Biochemist: The target is a DUF4286 domain-containing protein from Flavobacteriales, possibly just one domain of it, and the binder is a nanobody.

Target sequence: MIIYNTTFFVDAAVEEEWLEWFQNEQITNYLEKKHFSEGRFAKVTSHEQDGTVSYAMQLFCENQEKLMQFRKDILPYLQTESLKKFGTKVLSFETEMLHIKDFGSN

Starting nanobody: QVQLQESGGGLVQAGGSLRLSCKASGINSDDYYLTWYRQAPGKERELVALINDGDFIFTVDSVKGRFTISRDNVQNTVYLEMNNLKPEDTAVYYCNALSIRSRKSYWGQGTQVTVSS

Modelled complex:
């Protein structure tokens, strides 16, 4: 299981428009071809910087082969659509992580 | 310190070609966008084409098929190949480096491109 983490750095002036667009349009595009089984999307509320807000999205992928197919076939389209609408006012940084363990408070 | 130096601008007739170069120094090969912008007189600076440190390229629709961005990682140079130039392509062209993680942006001084009819 691979956790594909994307951090979004969003110019505060476009945050509301981006958040609505992202949730209504982009999340569907991430999930359409079933490369990911599950996801978490959250606003980062600590360590805010001047004029920029941060969001994180963690997507769960079965294996490296499926992730590589997503990065080849889907990711460029998602990046292009974001640049068309927001230019560099929205940036993203991706991290691939090997999932080790889930645990609870029990 | 990141420094950018553009070259290759000049005067060219409509339908002609130019190749712009941007020599970049001080880039750590960490997640940077390298971007060509342009600014025509009395207009806002606009994004033209962008390349990351991998295989991703973005080109705005108005120049798609005519302009090509590329990079040479050995020479730390970004190119903008401009073909079938039109008078509306007349502008100062700027090279930009944007660190994705630090969100710091660095600009060159620009190179003039003038397309005569």

What is the site like?

Structural biologist: It spans a helical stretch including Pro76, Leu83 and Lys84, a loop bearing Thr88, and strands carrying Phe9, Leu91 and Phe93. Numbering runs sequentially along each chain, with no antibody scheme. Every structure and binding outcome here is computed, and none is measured.

Biochemist: Is the design with histidine in place of Tyr33 and tyrosine in place of Asn52 a poorer binder than the starting one?

Structural biologist: Yes, it is predicted to be far poorer. His33, in CDR1, trades contact with the target's Leu91 for a hydrogen bond to its Ser92 backbone, while Tyr52, in CDR2, reaches its Gln79. The nanobody shifts, and its Leu98 leaves the target's Thr88. These mixed changes don't explain so large a drop. The starting design remains the current lead.

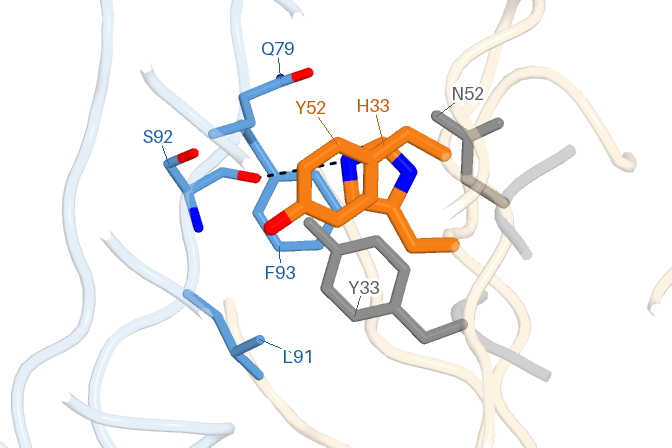
Tyrosine in place of Asn52 and histidine in place of Tyr33 near target Gln79, Leu91 and Ser92, with old side chains gray, new ones orange and target residues blue. Here and below, any dashes link polar atoms that lie close in one sampled model; the discussion ignores those that don't recur across predictions.

Biochemist: Rate histidine in place of Asp31, arginine in place of Tyr33, tyrosine in place of Phe58 and glutamate in place of Ile100.

Structural biologist: Very harmful, by prediction, with no reliable placement on the target. Tyr33 and Ile100 normally meet the target's Leu91 and Phe9, so charges may suit that greasy surface poorly, though no edit is tested alone.

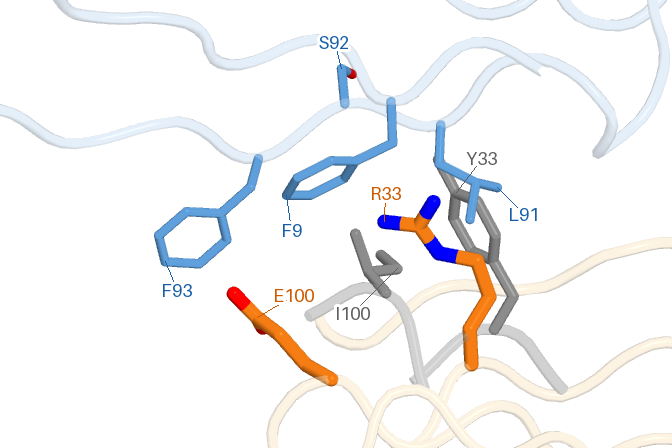
Glutamate in place of Ile100 and arginine in place of Tyr33, overlaid on the earlier pose, near target Phe9 and Leu91.

Biochemist: With valine in place of Phe56 and tyrosine in place of Arg103, can it out-bind the current lead?

Structural biologist: No, it is predicted to fall far short, and its position is uncertain. In the current lead, Phe56 covers the target's Pro76, Gln79 and Leu83, while Arg103, in CDR3, lies against its Phe9 and Thr52. Valine may be too short to span that helical patch.

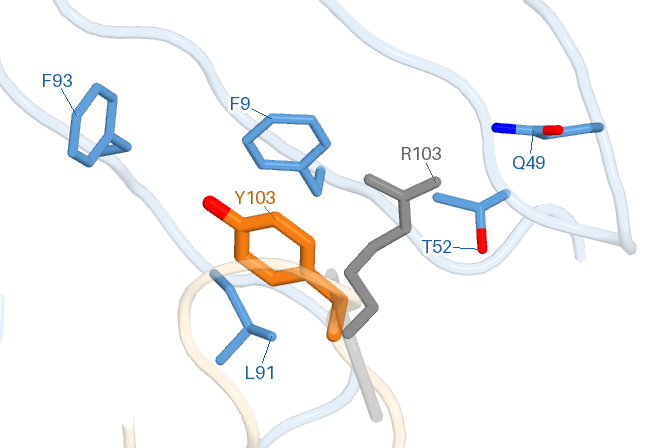
Tyrosine in place of Arg103, near target Phe9, Gln49 and Thr52.

Biochemist: Do phenylalanine in place of Arg101 and isoleucine in place of Arg103 weaken binding?

Structural biologist: Yes, greatly, in the prediction, and no convincing complex emerges. The arginines rest against the target's Phe93, Phe9 and Thr52. Hydrophobic replacements look reasonable there, so the contacts don't explain it.

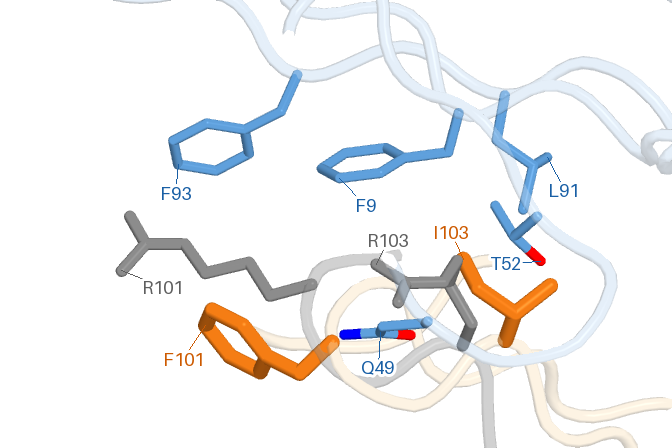
Isoleucine in place of Arg103 and phenylalanine in place of Arg101, near target Phe9, Thr52 and Phe93.

Biochemist: Is it a poorer binder with isoleucine in place of Asp31, tryptophan in place of both Leu50 and Phe58, and tyrosine in place of Arg101?

Structural biologist: Yes, far poorer as modelled, without a dependable arrangement. Asp31 and Arg101 ordinarily touch the target's Phe93, while Leu50 and Phe58 share its Leu83. Tryptophans might crowd each other there, but the edits can't be separated.

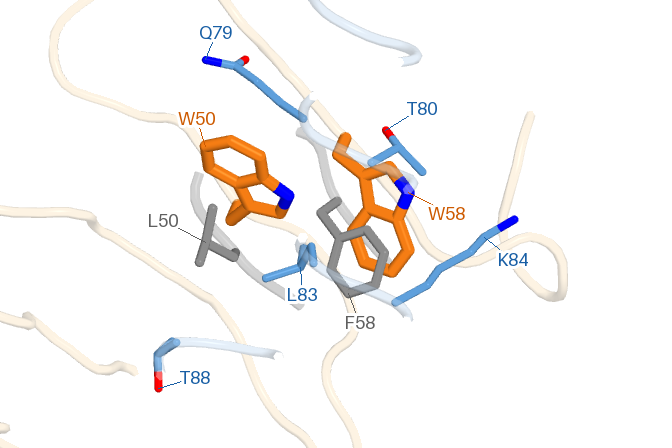
Tryptophan in place of Phe58 and Leu50, near target Thr80, Leu83 and Lys84.

Biochemist: Rate leucine in place of both Phe56 and Phe58.

Structural biologist: Harmful, the prediction says. Leu56 keeps the old helix contacts and adds the target's Thr80, but Leu58 holds only Lys84, giving up Thr80 and Leu83. A broad ring probably covers this surface better. The starting design still leads.

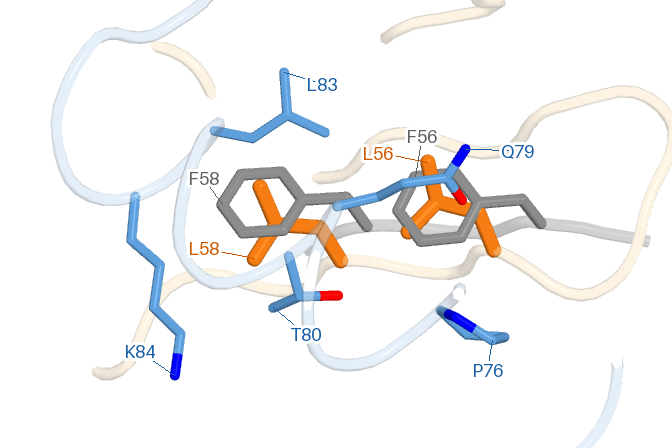
Leucine in place of Phe56 and Phe58, near target Pro76, Thr80, Leu83 and Lys84.

Biochemist: Can leucine in place of Tyr33, serine in place of Phe56, leucine in place of Phe58 and proline in place of Arg103 beat the current lead?

Structural biologist: No, predicted binding falls far short, and the docking is unreliable. This strips away the rings facing the target's helix and Leu91, and proline may also distort CDR3.

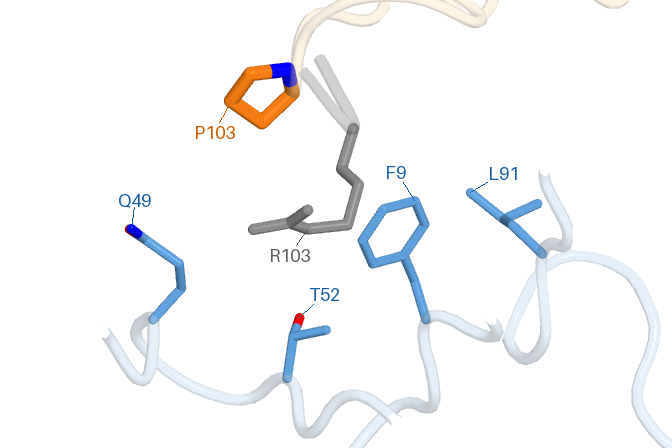
Proline in place of Arg103, overlaid on the earlier pose, near target Phe9 and Thr52.

Biochemist: Do histidine in place of Tyr33, glutamate in place of Gly54, phenylalanine in place of Leu98 and valine in place of Arg103 weaken binding?

Structural biologist: No, predicted binding is stronger, and this becomes the current lead. The nanobody shifts. His33 keeps the target's Leu91 and hydrogen-bonds to its Ser92 backbone. Phe98 exchanges the target's Thr88 for Phe9 while holding Leu91, and Val103 adds Gln49 to its Phe9 and Thr52 contacts. Glu54 forms a salt bridge with the target's Arg71, though near its like-charged Glu94. The binder's Asp53 also gains Phe93. Better hydrophobic enclosure of Phe9 may help, but the credit belongs to the whole set.

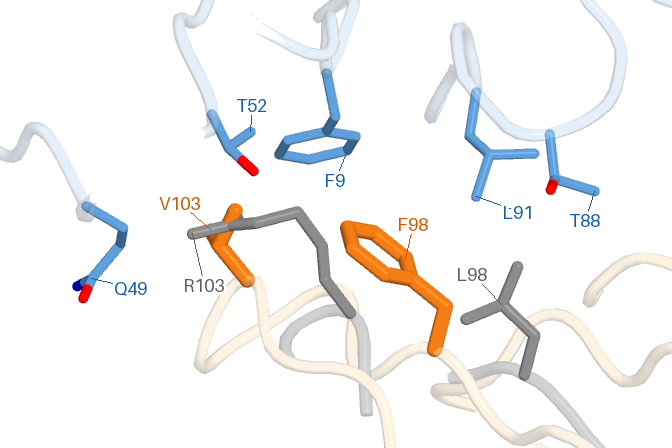
Valine in place of Arg103 and phenylalanine in place of Leu98, near target Phe9, Gln49, Thr52 and Leu91.

Biochemist: Is it a poorer binder with serine in place of Asn52 and leucine in place of Phe58?

Structural biologist: Yes, far poorer by prediction, with no trustworthy placement. Asn52 only grazes the target's Gln79, whereas Phe58 spans its Thr80, Leu83 and Lys84, so losing the ring is the likelier cause.

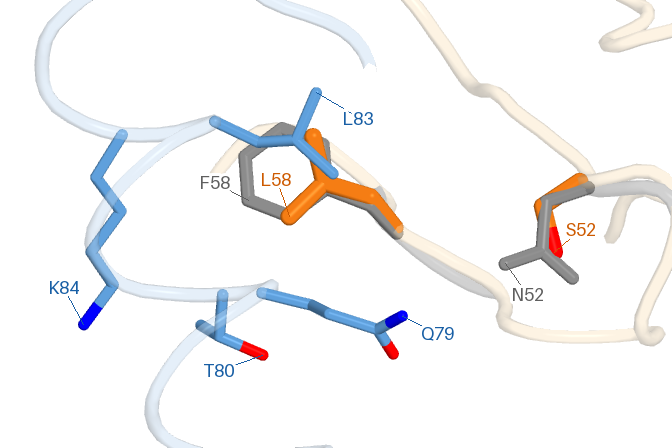
Leucine in place of Phe58 and serine in place of Asn52, overlaid on the earlier pose, near target Gln79, Thr80, Leu83 and Lys84.

Biochemist: Rate tryptophan in place of Phe56 with alanine in place of Ser102.

Structural biologist: Harmful, as modelled. Trp56 gains the target's Thr80 but loses Pro76, while residue 102 just brushes its Gln49 either way. Shape seems to matter more than bulk against this helix.

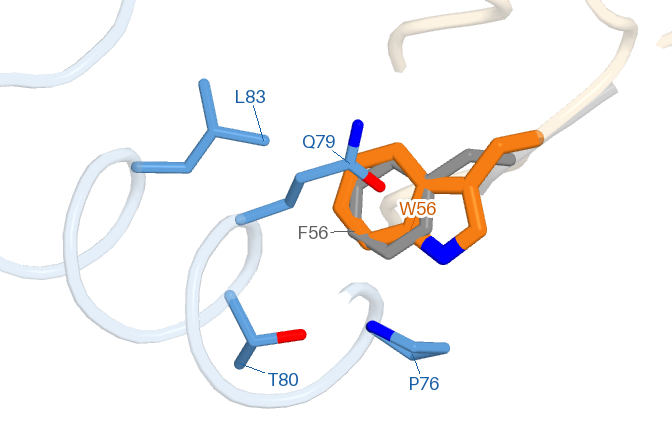
Tryptophan in place of Phe56, near target Pro76, Gln79, Thr80 and Leu83.

Biochemist: Can threonine in place of Leu34, glycine in place of Asp53, aspartate in place of Ser99 and arginine in place of Ser102 out-bind the current lead?

Structural biologist: No, it roughly ties in the prediction, so the current lead stays. Binder positions 34 and 99 make no lasting contact, and 102 remains marginal. Gly53 gives up the target's Phe93, but Glu54 no longer sits close to its Glu94, which may compensate.

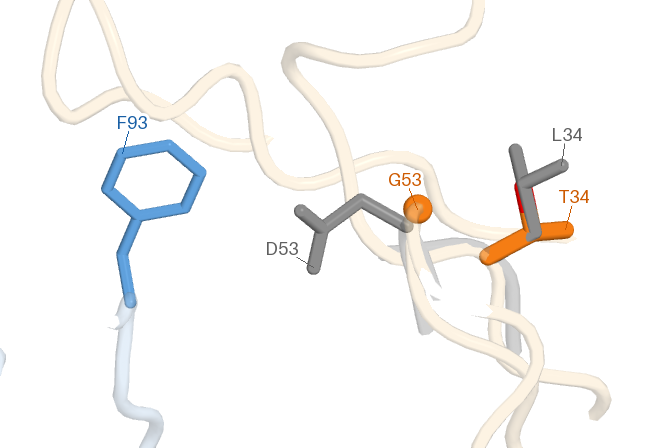
Glycine in place of Asp53 and threonine in place of Leu34, with target Phe93.

Biochemist: Do methionine in place of Phe56, valine in place of Ile100, arginine in place of Ser102 and isoleucine in place of Val103 weaken binding?

Structural biologist: Yes, it is predicted to be weaker. The CDR3 replacements keep the same partners, but Met56 retains only the target's Gln79, losing Pro76 and Leu83. That lost hydrophobic cover is the likeliest reason.

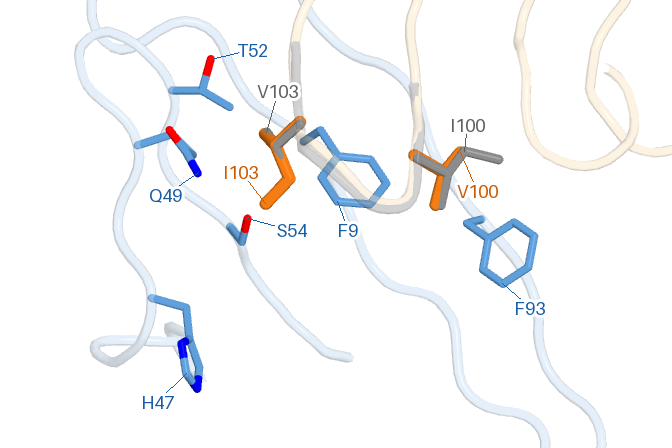
Isoleucine in place of Val103 and valine in place of Ile100, near target Phe9, Gln49, Thr52 and Phe93.

Biochemist: Is it a poorer binder with phenylalanine in place of Asp30, tyrosine in place of His33, threonine in place of Leu34 and glycine in place of Asp53?

Structural biologist: No, about equivalent as computed, and it isn't carried forward. Like histidine, Tyr33 touches the target's Leu91 and bonds to its Ser92 backbone, so either polar ring seems to serve. Binder residues 30 and 34 stay off the interface, and Gly53 again lets go of the target's Phe93.

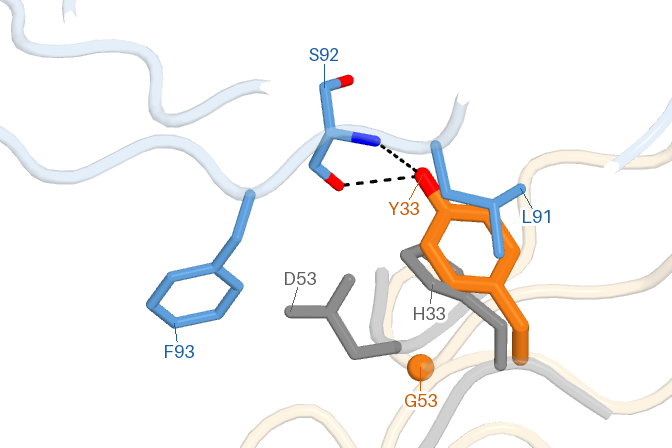
Tyrosine in place of His33 and glycine in place of Asp53, near target Leu91, Ser92 and Phe93.

Biochemist: Rate glutamate in place of Asp53 with leucine in place of Phe98.

Structural biologist: Very harmful, by prediction, leaving the binding position in doubt. Asp53 touches the target's Phe93, and Phe98 bridges its Phe9 and Leu91. The starting design docks with leucine, but the shifted arrangement may need the ring. The longer acid could also contribute.

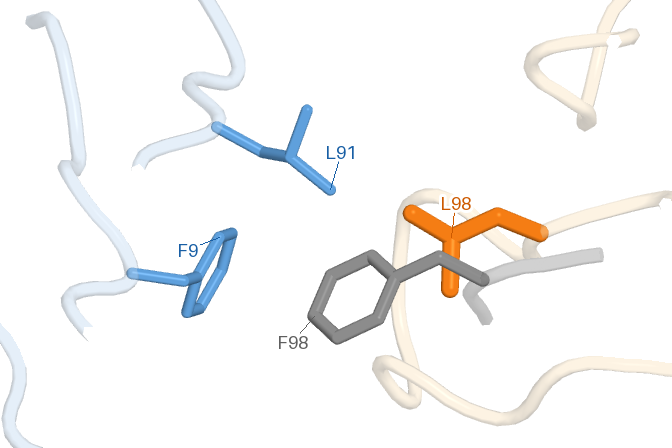
Leucine in place of Phe98, near target Phe9 and Leu91.

Biochemist: Can tyrosine in place of Asn52 with glycine in place of Asp53 out-bind the current lead?

Structural biologist: Yes, it is predicted to, and it becomes the current lead. Where asparagine only skims the target's Gln79, Tyr52 hydrogen-bonds to its Ser92 backbone and Glu94. Gly53 releases the target's Phe93, and Glu54 loses both its salt bridge and its unfavorable acidic neighbor. Designs with Gly53 but no Tyr52 only tie, which points toward the tyrosine. Yet Tyr52 makes neither bond in the earlier, much poorer design with His33, so its value probably depends on its surroundings.

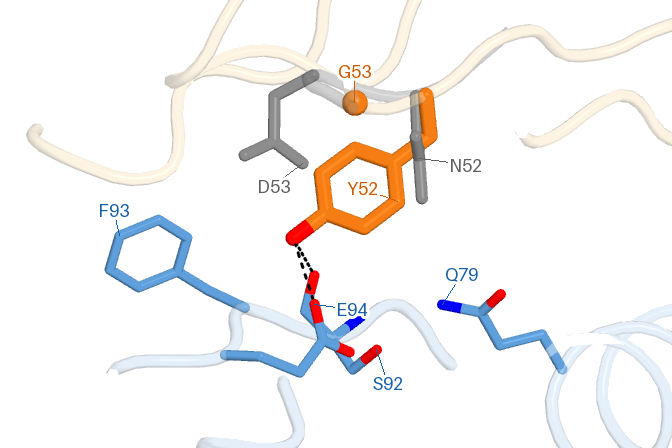
Tyrosine in place of Asn52 and glycine in place of Asp53, near target Ser92, Phe93 and Glu94.

Biochemist: Do asparagine in place of Asp30, glycine in place of Phe58, leucine in place of Phe98 and valine in place of Ile100 weaken binding?

Structural biologist: Yes, greatly, as modelled, and no credible complex forms. Losing Phe58 from the target's helix and Phe98 from its Phe9 and Leu91 probably outweighs trimming Ile100 or changing the noncontacting Asp30.

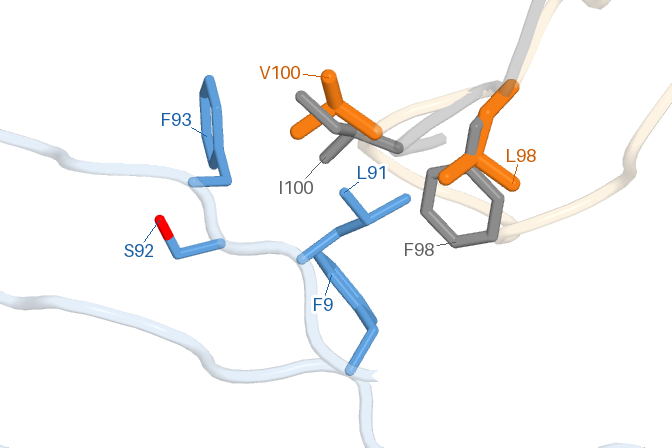
Leucine in place of Phe98 and valine in place of Ile100, overlaid on the earlier pose, near target Phe9, Leu91 and Phe93.

Biochemist: Which design is best overall?

Structural biologist: The one carrying His33, Tyr52, Gly53, Glu54, Phe98 and Val103. Its predicted binding is far better than the starting design's, with a confidently modelled interface.

Final sequence: QVQLQESGGGLVQAGGSLRLSCKASGINSDDYHLTWYRQAPGKERELVALIYGEDFIFTVDSVKGRFTISRDNVQNTVYLEMNNLKPEDTAVYYCNAFSIRSVKSYWGQGTQVTVSS

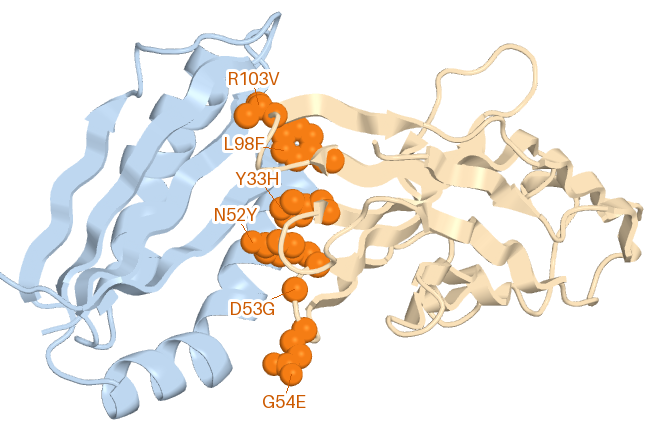
The whole final complex, with the target pale blue, the binder pale orange and side chains that differ from the start as orange spheres.

Biochemist: So what does this target want from a binder?

Structural biologist: The predictions favor Phe56 and Phe58, beside Leu50, against the target's helix around Leu83. They favor hydrophobic Phe98, Ile100 and Val103 around its Phe9, and histidine or tyrosine at 33 to cover its Leu91 and bond to its Ser92 backbone. With those in place, Tyr52 next to Gly53 can reach the target's Ser92 and Glu94, while framework Tyr37 and Leu47 hold its Thr88.

They disfavor replacing Phe56 or Phe58 with anything tried, larger or smaller, shrinking Phe98, or putting charges at 33 and 100. Those edits always come with others, so each warning remains an inference.